Side-chain swaps in a minibinder against NifW

The target is NifW, a bacterial nitrogenase-stabilizing and protective protein.

Target sequence: MVAEKTFTEFTKLTDAEDFLKFFNIDYDATFVNVNRLHILKQFSLLIQEVDKVFPDVSETEKLEKYQLALTEAYELFKTSSPLETKLFKVFQEPPKNIVLLDDLVKEAGV

The starting design is a helical minibinder of 64 residues: SEEEKLEAIEEVLGFVEKAIRDARRAIREARENGGNMEAVEVATMIARALIRDGRILIKELLAQ

Predicted complex (target, then binder):
Amino acid sequence: MVAEKTFTEFTKLTDAEDFLKFFNIDYDATFVNVNRLHILKQFSLLIQEVDKVFPDVSETEKLEKYQLALTEAYELFKTSSPLETKLFKVFQEPPKNIVLLDDLVKEAGV
Amino acid sequence: SEEEKLEAIEEVLGFVEKAIRDARRAIREARENGGNMEAVEVATMIARALIRDGRILIKELLAQ
């Protein structure tokens, strides 16, 4: 059994890798470096929905739903790669003249 | 191009700004509705994460 997680430990986390490790989600470090803001934003949106729909669940159940939300946020950008394609241009091209955040904004929707 | 880097930095700052606004909203709602401290803790944790990751990305964009 993975070690039991607490809400207090969760709220101490500070970056995308911490969240992924906390929930024992396997991840590609390069993919996370490129997509971290999008993953965190999507995660935030999904857990706001979890809290809205499931306001009365225990901390353990809430964290289980948060784990699913982070898994979904991570997989969303892994399988649909307009973002992946454009971010690779930023980090590969000298002088690296790519518009990373146009893609980030488009996924935000508003 | 340099303009594209400036636009990227502005959009990173947009992510950070939204996270801060969401955290302040959570605080306001906790004060007005008898305190949902879990929502405040989550919103502020997300804001801290986005601020940290945004700072790192801006540093990398400026180094390019």

The site on NifW is mostly helical, with a hydrophobic surface formed by Phe7, Phe10, Phe19, Leu37, Leu40, Phe43 and Ile47. Around it lie Arg36, His38, Lys41 and a loop running from Leu13 to Asp15. The binder lays its second helix along this surface, with additional contacts from its first.

All structures and outcomes here are computed predictions, untested by experiment. Each candidate is made from, and compared with, the best design so far, which we call the template.

1. D53T+L57V changes two residues on the binder's second helix: Asp53, which forms a salt bridge with target Arg36 and a hydrogen bond to the Ala16 backbone, and Leu57, which rests on target Leu37. With both swaps in place, predicted binding falls. No reliable pose emerges. Shorter, β-branched side chains may fail to reach those partners, though we cannot separate the two effects.

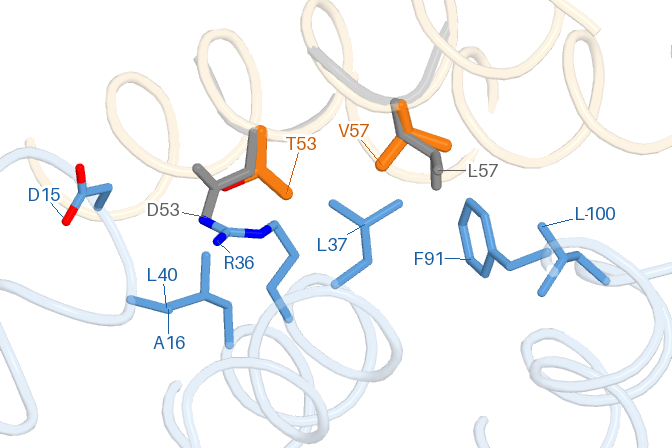
D53T+L57V overlaid on the template's pose near target Asp15, Ala16, Arg36 and Leu37, with old side chains gray, new ones orange and target residues blue. Dashes in these pictures mark polar contacts in a single prediction; the description keeps to bonds found in a majority of the models.

2. I46F replaces an isoleucine midway along the second helix that touches target Phe43 and Ser44. The predicted consequence for complex formation is a gain, and this becomes the template. Binder Phe46 keeps both partners and adds target Ile47. The pose shifts, taking binder Val42 off Ile47 and breaking the hydrogen bond from binder Arg48 to the target's Leu13 backbone. The larger ring probably fills this hydrophobic patch well enough to outweigh those losses.

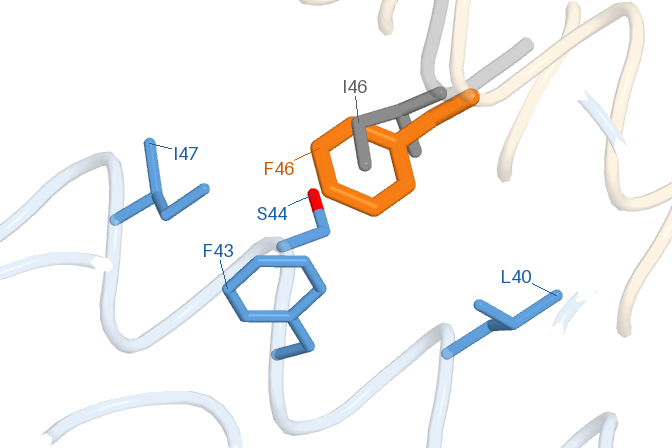
I46F beside target Leu40, Phe43, Ser44 and Ile47.

3. F46D+D53E alters both the binder's ring on target Phe43, Ser44 and Ile47 and its aspartate paired with target Arg36. The variant is predicted to be a far worse binder than the template. It has no dependable placement. I suspect the cost of burying a carboxylate at position 46, but this pair does not isolate it.

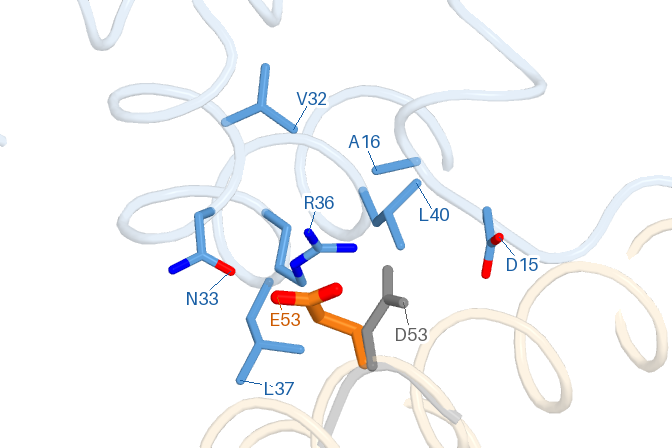
D53E overlaid on the template's pose near target Asp15, Ala16 and Arg36.

4. F15E+A49H changes first-helix Phe15, which lies across target Leu37, His38 and Lys41, and second-helix Ala49, which meets target Thr14 and Phe19. Together the swaps destabilize the modelled complex. In a shifted pose, binder His49 hydrogen-bonds to the target's Leu13 backbone and contacts Thr14, Asp15, Phe19 and Leu40, while binder Glu15 only grazes target Lys41. The histidine's extra contacts may not repay the lost aromatic packing, or its bulk may itself displace the helix.

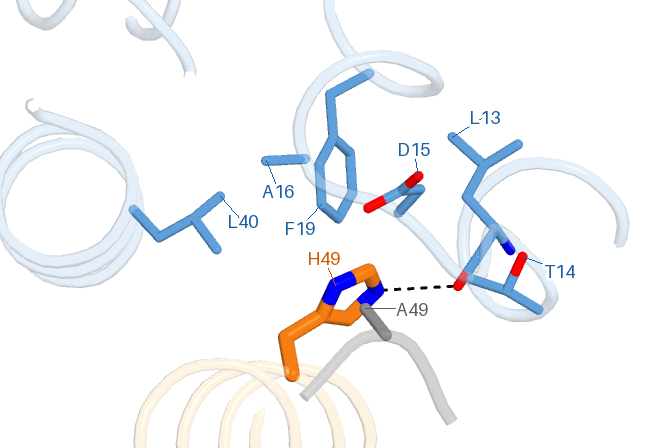
A49H beside target Leu13, Thr14, Asp15, Phe19 and Leu40.

5. F46H puts an imidazole where the binder's phenyl ring meets target Phe43, Ser44 and Ile47. In this mutant, predicted binding is greatly diminished. The binder cannot be placed with confidence. A ring alone is evidently insufficient, probably because histidine is too polar for this patch.

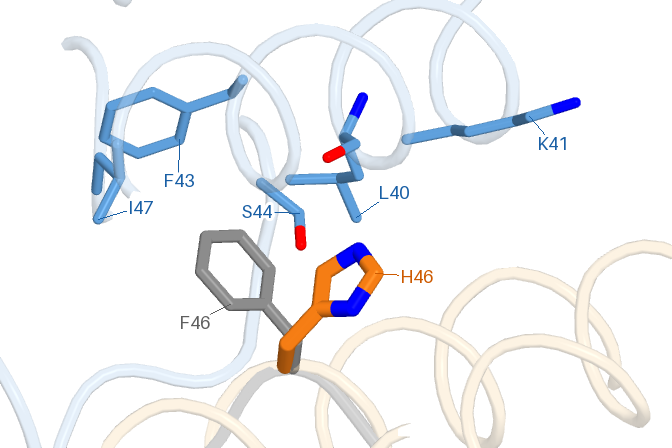
F46H overlaid on the template's pose near target Phe43, Ser44 and Ile47.

6. M45V+L57Y changes second-helix Met45, which contacts target Phe10, Thr11 and Phe19, and binder Leu57, which contacts target Arg36 and Leu37. With these in place, predicted binding stays about level, and the template is retained. Binder Val45 loses target Phe10, and binder Tyr57 keeps only Leu37. Elsewhere, binder Glu11 and Arg48 gain hydrogen bonds to target His38 and the Leu13 backbone, respectively, so small losses and gains may cancel.

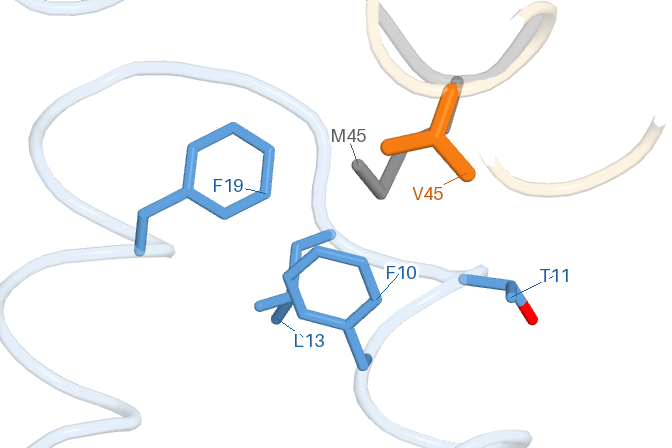
M45V beside target Phe10, Thr11, Leu13 and Phe19.

7. R52K exchanges a second-helix arginine that leans on target Asp15 and forms a salt bridge with it. The computed effect on complex formation is a large gain, so R52K joins I46F in the template. Binder Lys52 keeps those interactions and adds both packing and a hydrogen bond with target Thr14. Since the charge is unchanged, the likely reason is geometry: a compact ammonium group may fit this loop better than a broad guanidinium.

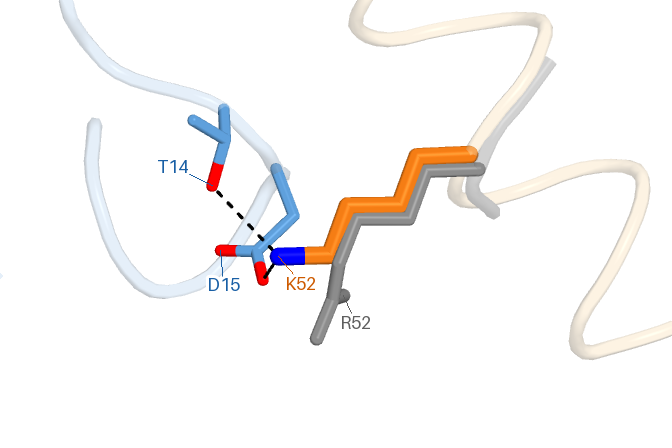
R52K beside target Thr14 and Asp15.

8. E41R reverses the charge of a second-helix glutamate lying against target Phe7. In the prediction, this variant looks like a worse binder than the template. Binder Arg41 leaves Phe7 and only brushes target Thr11. The lost packing may account for the drop, as the glutamate has no salt bridge with the target to lose.

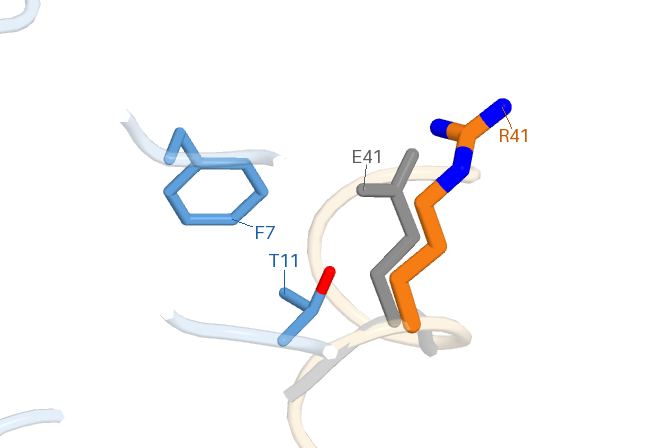
E41R beside target Phe7 and Thr11.

9. E11K+D22L replaces two acids on the binder's first helix: Glu11, in marginal contact with target His38, and Asp22, hydrogen-bonded to target Gln48. The pair strongly destabilizes the predicted complex. The binder adopts a different pose, its Lys11 just reaching target Leu87 and its Leu22 skimming target Glu72, Glu75 and Leu76. Losing the hydrogen bond or making this helix more positive could each disfavor the original arrangement.

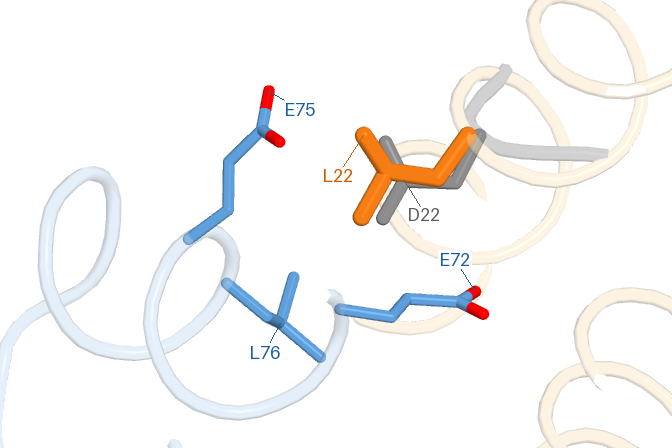
D22L near target Glu72, Glu75 and Leu76, with the template overlaid on the candidate's pose.

10. F46M+R48E replaces the binder's ring on target Phe43, Ser44 and Ile47, along with a second-helix arginine that hydrogen-bonds to the target's Thr11 backbone. For this mutant, computed binding is sharply diminished. The binder docks differently, with its Met46 on target Leu46, Ala69, Glu72 and Ala73 and its Glu48 lacking a consistent partner. Glutamate cannot donate a hydrogen bond to a backbone carbonyl, and methionine lacks the ring's flat face, so both may contribute.

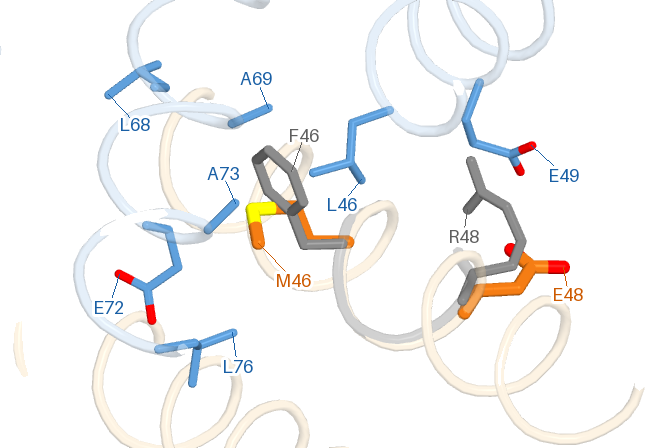
F46M+R48E with target Leu46, Ala69, Glu72 and Ala73, the template overlaid on the candidate's pose.

11. D53E lengthens binder Asp53 by one methylene. In the template, this aspartate pairs with target Arg36, hydrogen-bonds to the Ala16 backbone and touches Leu40, close to the like charges of target Asp15 and Glu17. With the swap in place, predicted binding falls. The glutamate keeps the salt bridge and hydrogen bond, but binder Lys52 loses its packing against target Thr14 and Asp15, and binder Ala49 trades target Phe19 for Thr14. The extra length seems to be accommodated at its neighbors' expense.

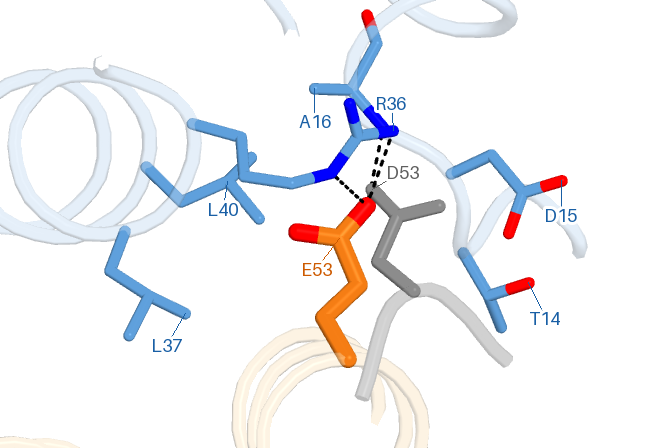
D53E beside target Thr14, Asp15, Ala16, Arg36 and Leu40.

12. D53R puts a positive charge on the binder where the same aspartate sits among target Asp15, Glu17 and Arg36. The expected consequence for complex formation is a large loss. No convincing pose is found. Any attraction to the nearby acids is probably outweighed by the added bulk and by facing Arg36 with a like charge.

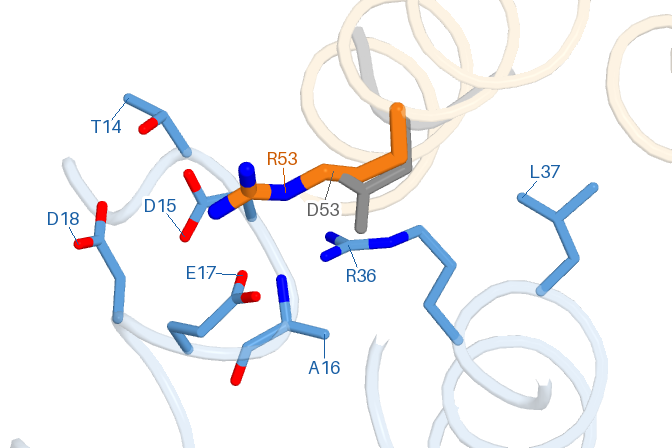
D53R overlaid on the template's pose near target Asp15, Glu17 and Arg36.

13. F15R replaces the first-helix ring covering target Leu37, His38 and Lys41. As modelled, the variant looks like a much worse binder than the template. Its position on NifW is uncertain. Arginine presumably gives up nonpolar packing while bringing a positive charge toward Lys41, and this single swap argues that binder Phe15 matters in its own right.

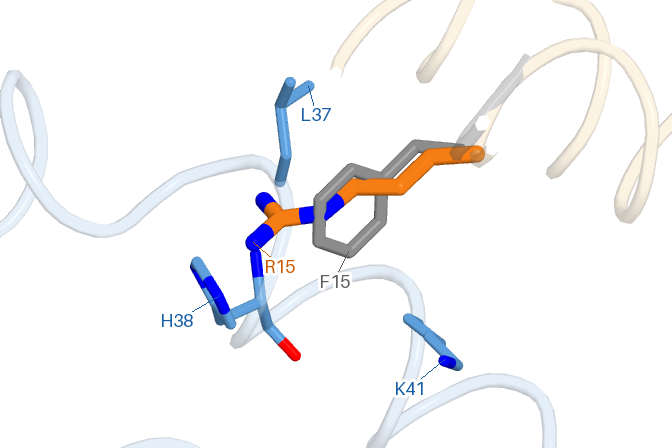
F15R overlaid on the template's pose near target Leu37, His38 and Lys41.

14. E38R+F46S changes second-helix Glu38, which touches target Phe7 and pairs with Lys62, and binder Phe46, seated on target Phe43, Ser44 and Ile47. The combination severely destabilizes the computed complex. There is no trustworthy pose to inspect, but turning a salt bridge into a repulsion and leaving a hydrophobic patch unfilled are both plausible causes.

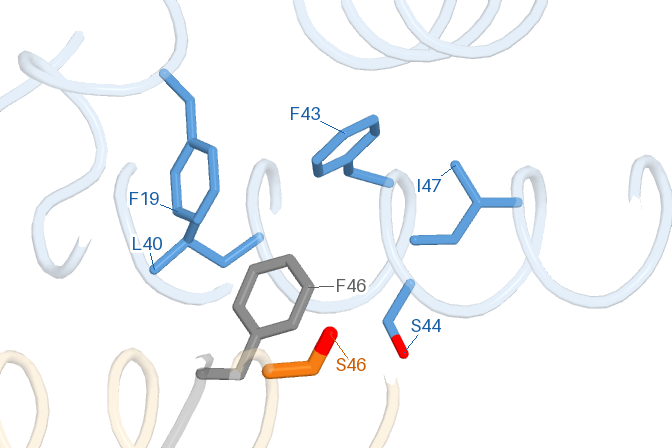
F46S with target Phe19, Leu40, Phe43, Ser44 and Ile47.

15. D53Y substitutes a neutral aromatic residue for the binder aspartate that links target Arg36 and the Ala16 backbone. In this mutant, predicted binding is greatly diminished. The binder finds no well-defined seat. Tyrosine cannot form the salt bridge and is probably too large, which agrees with the other swaps here in suggesting a preference for a short acid.

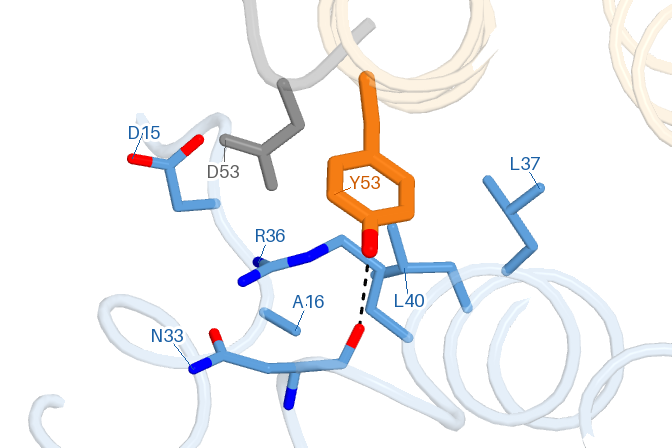
D53Y with target Asp15, Ala16, Asn33, Arg36 and Leu40.

16. K18D+L61I changes first-helix Lys18, which lies against target Lys41, and second-helix Leu61, which has no persistent target contact. With both in place, predicted binding rises, and the candidate becomes the template. Binder Asp18 forms a salt bridge with Lys41, while binder Ile61 still has no regular partner. Replacing like charges with an ion pair is the likelier explanation, although neither swap is tested alone.

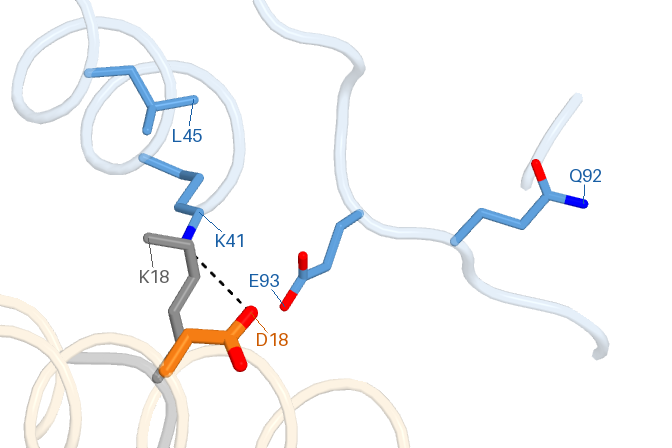
K18D with target Lys41, Leu45, Gln92 and Glu93.

The best design overall carries K18D+I46F+R52K+L61I and is predicted to bind far better than the start: SEEEKLEAIEEVLGFVEDAIRDARRAIREARENGGNMEAVEVATMFARALIKDGRILIKEILAQ

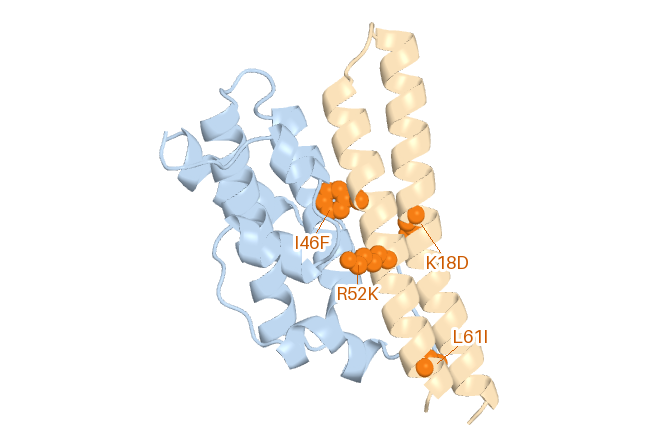
The whole final complex, with NifW pale blue, the binder pale orange and the side chains of K18D+I46F+R52K+L61I as orange spheres.

Against NifW, the predictions favor two aromatic anchors on the binder: Phe46 on target Phe43, Ser44 and Ile47, and Phe15 on target Leu37, His38 and Lys41. Binder Met45, Ala49, Leu50 and Leu57 extend the nonpolar face, with valine at 45 and tyrosine at 57 tolerated as a pair.

Around that face, side-chain shape appears to matter along with charge. The favored binder has lysine at 52 for target Thr14 and Asp15, aspartate at 53 for target Arg36 and the Ala16 backbone, and probably aspartate at 18 for target Lys41. It also keeps its Asp22, Glu38 and Arg48 for target Gln48, Lys62 and the Thr11 backbone, respectively, though the evidence for these comes only from paired swaps. On the binder, the predictions argue against polar residues at 46, charged residues at 15, arginine at 41, and a longer, bulkier or positive side chain at 53.